# Side-chain swaps in a minibinder against a Rhizobium Imm6 family protein

The starting design was a 67-residue, three-helix minibinder, and its target was an Imm6 family immunity protein from Rhizobium. All structures and binding outcomes here came from computer prediction rather than measurement.

Target sequence: MNLRTELTGLPPRKQARRLAAVAAFLLAHIAKSEIDATEAEAALAAIRGWGDGADLTGRYFSDLIYSEDERGTLRRLSEAAGKPSEDGWNALTTTTMYVAWLVFQETGEPMPSDVNEVGEDSLDLLDDQLAELG

Starting binder: MKRFEDLTPEEQRDEGAKYVFLATMYRSALRLGSKALDRLKAKYEEAKAYFEANGLTEEDARRYMNA

The predicted pose of the binder on its target:
Amino acid sequence: MNLRTELTGLPPRKQARRLAAVAAFLLAHIAKSEIDATEAEAALAAIRGWGDGADLTGRYFSDLIYSEDERGTLRRLSEAAGKPSEDGWNALTTTTMYVAWLVFQETGEPMPSDVNEVGEDSLDLLDDQLAELG
Amino acid sequence: MKRFEDLTPEEQRDEGAKYVFLATMYRSALRLGSKALDRLKAKYEEAKAYFEANGLTEEDARRYMNA
């Protein structure tokens, strides 16, 4: 898989639609060993929704990762250390952050420093993560 | 770049999140031998150096991220 090549040149919303298929695969992987995959379901819904034209903010996506209410995908990844779902949570966090980066750019919101470090490096890593899973 | 103690609480949270995210991605890239490794290592080491210069650990970064 080569997400960088596949996504380069696509409008951001179409990139998100493509990445919704990735998120759906990752949710399926996580759900094999996790009874509660609520945060993965929320990430998929947001990615798919934004790809389909929903009016969501970059902050909305950033909150899916870092949720102030303790339920972000990054926290779930930390909790999954050494468990079968760890790689799925890692790839999902990567995917969600890349979409956040697209959304911040489109909305013109001030881009937080963590999101500003996202980009093609995240897609290259995601390719390798998906190859390992599948 | 400002000293960590001179950042606003929101900025401290964002820098903590940045370090934690980069550390997480770097470790994944390292384990997988990812083609992104060199670029992620550079970003990770810069964030790590900033926190270390301020006497802070990755565990501290997680605390600020969750604050």

The binder's first helix lay across the target, setting Phe21 against the target's Met97 and Val118. The following loop and second helix brought Lys35, Arg39 and Lys43 to an acidic stretch of the target, from Glu117 to Asp128. The third helix touched through Met65. Each trial altered the working design, meaning the best so far, and was compared with it.

## Trial 1: Asn66 to Asp

The Asp66 form was predicted to grip the target about as tightly, and was not kept. Neither side chain made a steady contact from the end of the third helix. Elsewhere, the binder's Arg39 lost a salt bridge to the target's Asp124 but also escaped the like-charged Arg4.

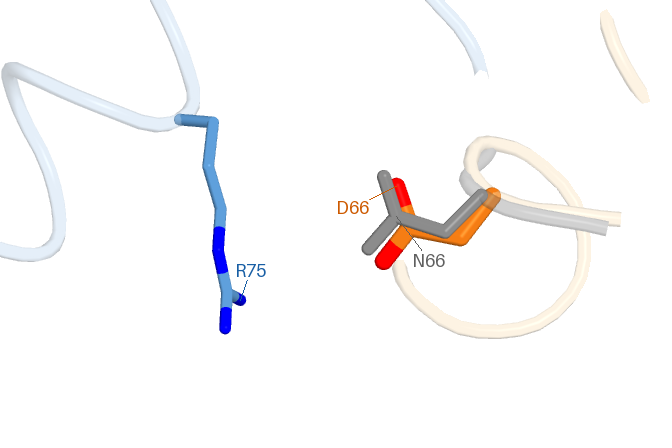
Asn66 to Asp near the target's Arg75, with the old side chain gray, the new one orange and target residues blue. These views use one predicted model apiece and draw its polar contacts as dashes; only those that persist from model to model count as bonds in the text.

## Trial 2: Ser28 to Thr

The Thr28 variant behaved as an equivalent binder in the model, so Ser28 stayed. On the first helix, serine had hydrogen-bonded to the target's Gln129. Threonine packed against that residue and bonded to the target's Asn90 instead, apparently an even trade.

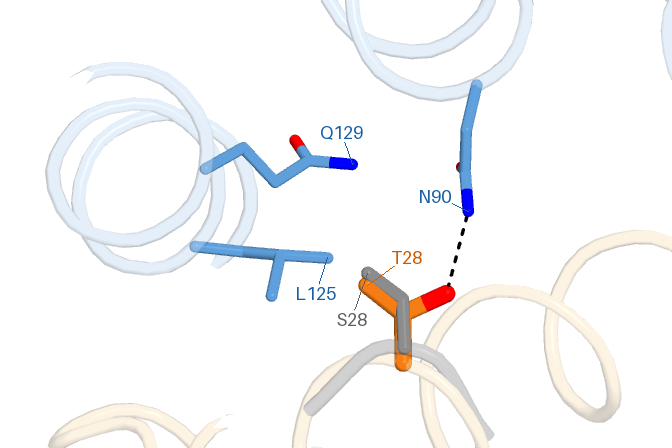
Ser28 to Thr among the target's Asn90, Leu125 and Gln129.

## Trial 3: Lys35 to Asp and Asn66 to Phe

The predicted interface after these swaps was far less stable, and both were dropped. In the loop, Lys35 had packed against the target's Asp124, formed a salt bridge with Asp127 and made a backbone hydrogen bond to Asp128. Aspartate only grazed Asp128, while Phe66 gained contact with the target's Arg75. An acid among acids was the likelier culprit, though the swaps were not separated.

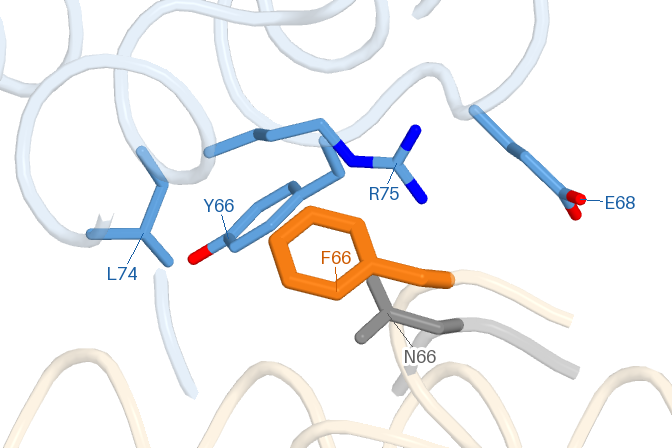
Asn66 to Phe beside the target's Tyr66, Glu68, Leu74 and Arg75.

## Trial 4: Ala17 to Leu and Arg62 to Glu

With both swaps in the sequence, predicted affinity was essentially unchanged, and neither was adopted. Leu17, on the first helix, rested on the target's Tyr66 as alanine had, so its extra bulk found no new partner. On the third helix, Arg62 had only brushed the target's Ser78, and glutamate made no lasting contact.

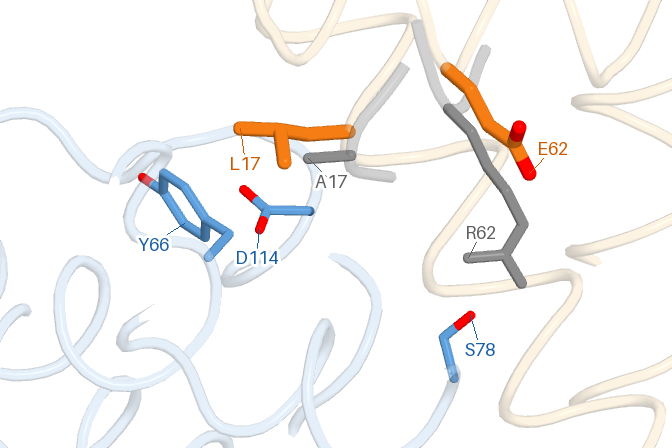
Ala17 to Leu and Arg62 to Glu, with the target's Tyr66, Ser78 and Asp114.

## Trial 5: Lys35 to Ser

This swap gave a binder predicted to be looser than the working design, so lysine stayed. Serine preserved the backbone hydrogen bond to the target's Asp128 but lost the packing on Asp124 and the salt bridge to Asp127. Because it came alone, the swap suggested that lysine's long, positive side chain mattered in itself.

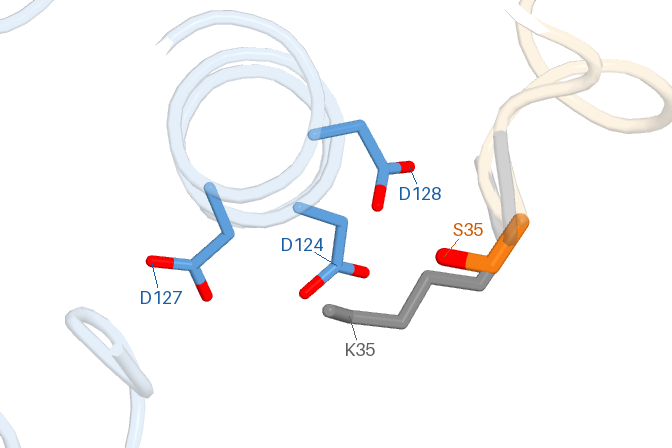
Lys35 to Ser facing the target's Asp124, Asp127 and Asp128.

## Trial 6: Lys43 to Asp and Asn66 to Gln

This pair badly underperformed the working design in the prediction and was discarded. From the second helix, Lys43 had bridged to the target's Asp121 and hydrogen-bonded to the backbone of Glu117. Aspartate lost both and put a negative charge near Glu117. Gln66 hardly reached the target, so the charge reversal probably explained more of the loss.

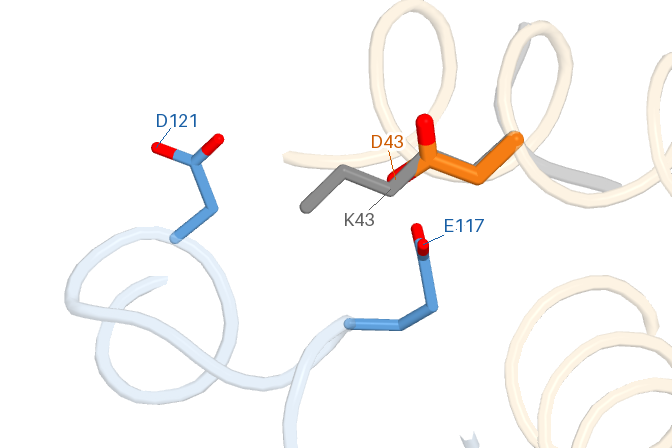
Lys43 to Asp beside the target's Glu117 and Asp121.

## Trial 7: Phe21 to Asp and Lys35 to Thr

This form was predicted to grip far less tightly and was set aside. The model could not place it with confidence, so its contacts were unknown. Burying a carboxylate against the target's Met97 and Val118 would be costly, and threonine could not supply lysine's salt bridge. Either could have contributed.

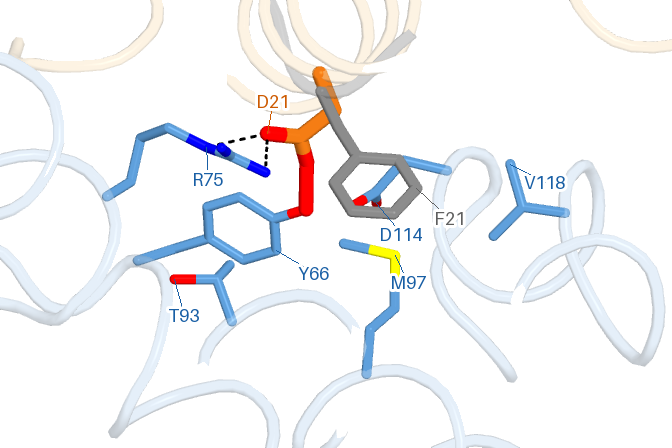
Phe21 to Asp, with target residues including Thr93, Met97 and Val118.

## Trial 8: Ala17 to Arg and Ser28 to Ile

This variant behaved as an improved binder in the model and became the working design. Arg17 kept the contact with the target's Tyr66 and reached Asp114, bringing positive charge to an acidic spot. Ile28 traded serine's hydrogen bond for packing against the target's Asn90 and Gln129. The binder's Lys43 also gained a salt bridge to the target's Glu117. This trial could not divide the credit between the swaps.

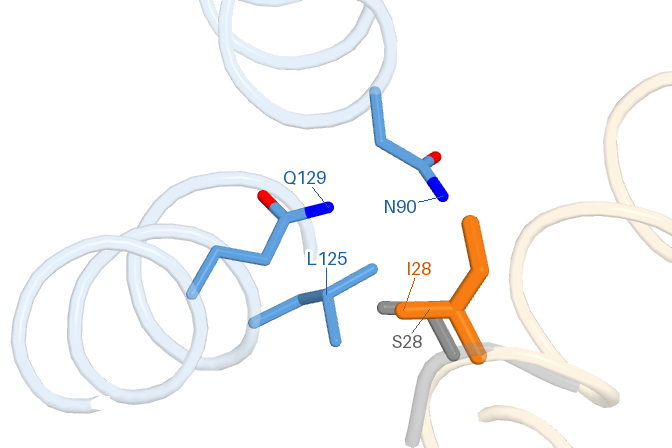
Ser28 to Ile among the target's Asn90, Leu125 and Gln129.

## Trial 9: Lys18 to Phe

The modelled interface after this swap was much less stable, so Lys18 remained. Lysine had stretched from the first helix along the target's Ser113, Asp114 and Glu117. Phenylalanine still touched the acids but lost Ser113, and the binder's Arg17 slipped off Asp114. A neutral ring probably suited this charged surface poorly.

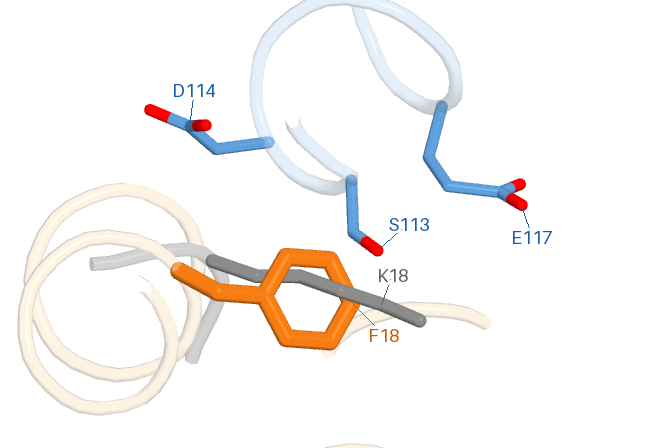
Lys18 to Phe against the target's Ser113, Asp114 and Glu117.

## Trial 10: Arg17 to Met

Once Met17 was in the sequence, expected affinity was far lower, and the swap was rejected. Methionine held on to the target's Tyr66 but not Asp114. Since it is also long and flexible, the loss pointed to arginine's charged tip as important in this design.

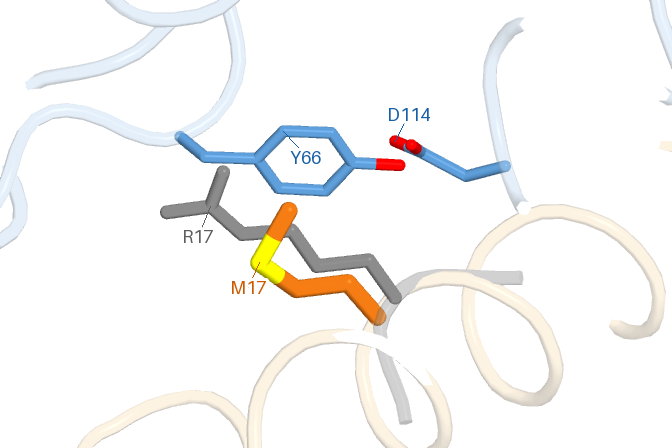
Arg17 to Met with the target's Tyr66 and Asp114.

## Trial 11: Leu32 to Tyr

Tyrosine here produced a looser predicted binder and was not carried forward. At the end of the first helix, leucine had nestled against the target's Asp128, Gln129 and Glu132. Tyrosine gave up Asp128 and hydrogen-bonded to the target's Asp87. The new bond apparently did not repay the poorer fit.

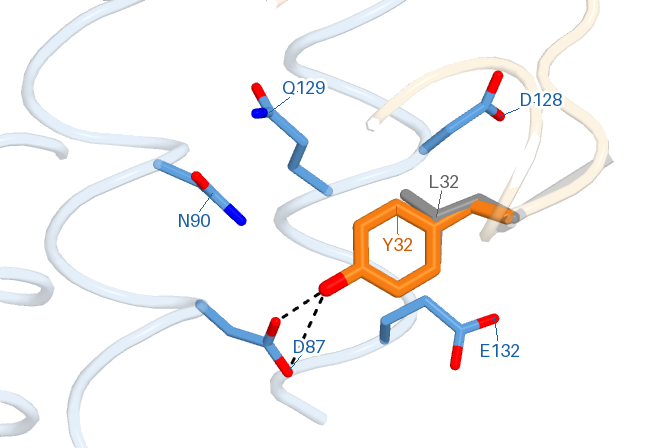
Leu32 to Tyr, with target residues including Asp87, Asp128, Gln129 and Glu132.

## Trial 12: Arg17 to Val and Lys35 to Ala

The model ranked this pair far below the working design, which stood. Val17 still touched the target's Tyr66 and Asp114, but without a charge. Ala35, like serine earlier, kept only the backbone bond to the target's Asp128. Both swaps took positive charge away from acidic partners, and both may have hurt.

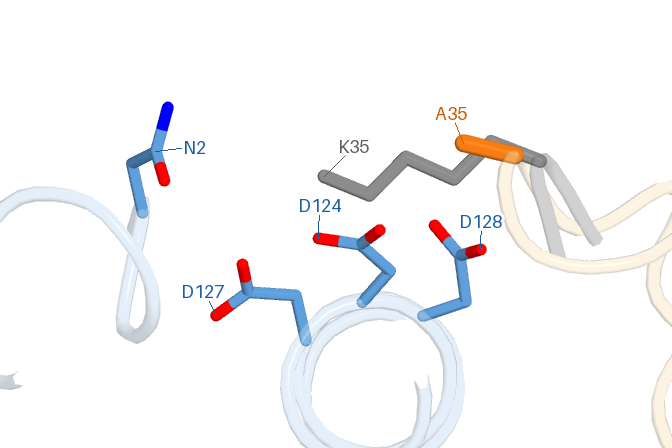
Lys35 to Ala, with target residues including Asp124, Asp127 and Asp128.

## Trial 13: Lys18 to Asp and Met25 to Leu

The predicted grip of this form was far weaker, and it was abandoned. No reliable placement emerged. Aspartate in lysine's place would face the target's Asp114 and Glu117, making repulsion a reasonable guess. Met25 had lain against the target's Leu125, and the effect of leucine there could not be separated out.

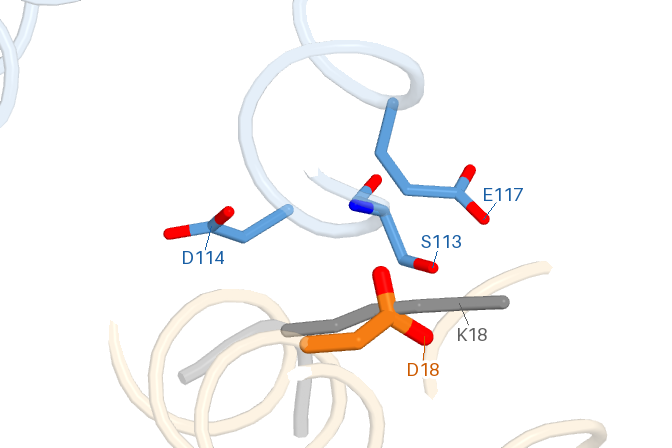
Lys18 to Asp near the target's Ser113, Asp114 and Glu117.

## Trial 14: Phe21 to Ile

The Ile21 variant was predicted to be an improved binder and became the working design. Isoleucine kept the hydrophobic contacts with the target's Met97 and Val118 while releasing Thr93. The binder's Ile28 now reached the target's Leu125, so the smaller side chain may have let the helix settle better. The gain came even though the binder's Lys43 lost its salt bridge to the target's Glu117 and the binder's Glu46 approached that same acid.

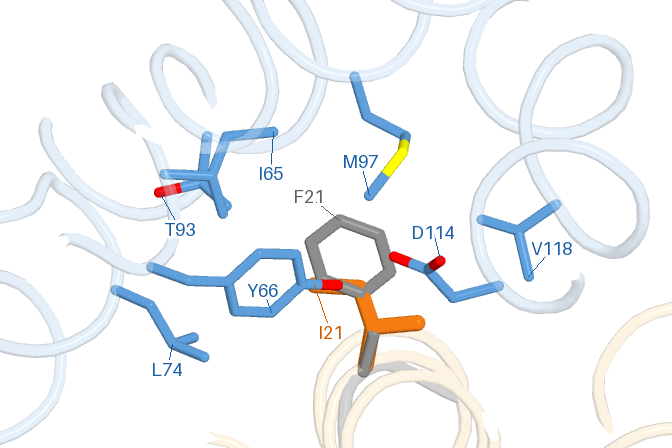
Phe21 to Ile, with target residues including Thr93, Met97 and Val118.

## Trial 15: Arg17 to Lys and Ile21 to Arg

After these swaps the computed interface was far less stable, and neither was retained. The model found no trustworthy binding position. Lys17 conserved a charge, whereas Arg21 introduced one where isoleucine had met the target's Met97 and Val118. That made Arg21 the stronger suspect, although lysine was never tested alone.

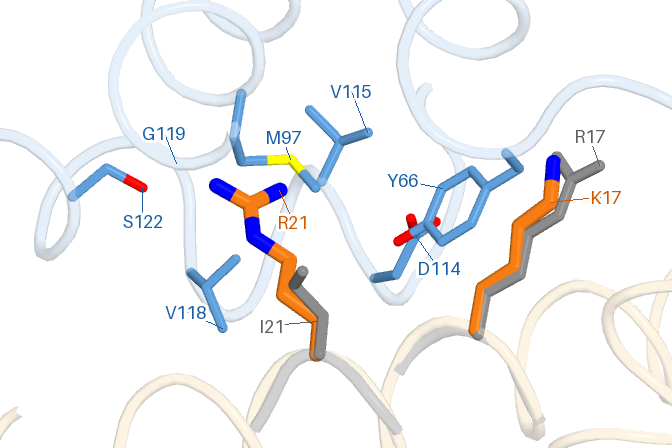
Ile21 to Arg and Arg17 to Lys, with the variant laid onto the earlier design's pose near the target's Tyr66, Met97, Asp114 and Val118.

## Trial 16: Arg13 to Pro and Ala29 to Pro

With both prolines in place, predicted affinity fell sharply, and the working design was kept. Arg13 had sat near the target's like-charged Arg59, and Ala29 had skimmed its Leu125. Neither proline made steady contact. Although the binder's Arg17 gained a salt bridge to the target's Asp114, Ile21 lost the target's Val118, and Met25 and Ile28 lost its Leu125. Proline lacks the backbone hydrogen a helix needs, so distortion of the first helix was a plausible cause.

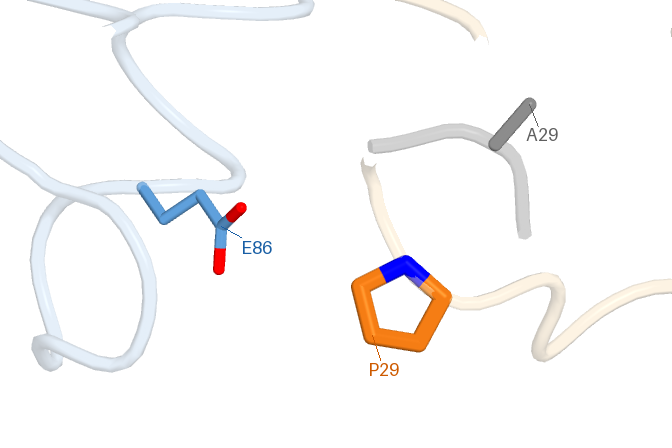
Ala29 to Pro near the target's Glu86, with the old binder laid onto the new pose.

## The final design

The best design came from trial 14 and carried Ala17 to Arg, Phe21 to Ile and Ser28 to Ile. It was predicted to bind far better than the start, with a confidently modelled interface.

Final binder: MKRFEDLTPEEQRDEGRKYVILATMYRIALRLGSKALDRLKAKYEEAKAYFEANGLTEEDARRYMNA

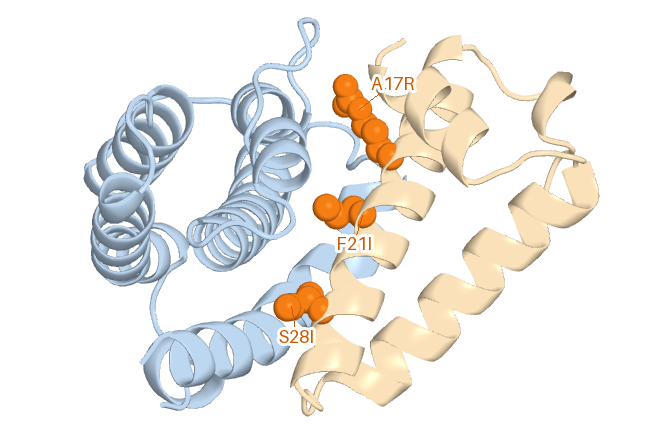
The whole final complex, with the target pale blue, the binder pale orange and side chains that differ from the start as orange spheres.

## What this target wants from a binder

The predictions favored a nonpolar face on the first helix, flanked by positive charge. Binder position 21 did best with isoleucine against the target's Met97 and Val118. Met25 and Ile28 covered the target's Leu125, though neither one's contribution was isolated. At binder position 32, leucine was preferred to tyrosine.

The target's acids called for long, basic side chains: the binder's Arg17 and Lys18 near Asp114 and Glu117, Lys35 at Asp124 and Asp127, and probably Lys43 at Asp121. The binder's Arg39 also bridged to the target's Asp121 and Asp124, but was never swapped.

The predictions argued against neutral or acidic replacements for those tested basic residues. Charge at position 21 and prolines in the first helix also looked unfavorable, although that evidence came from paired swaps. Binder positions 62 and 66 lay at the fringe and showed no sign of carrying the interface.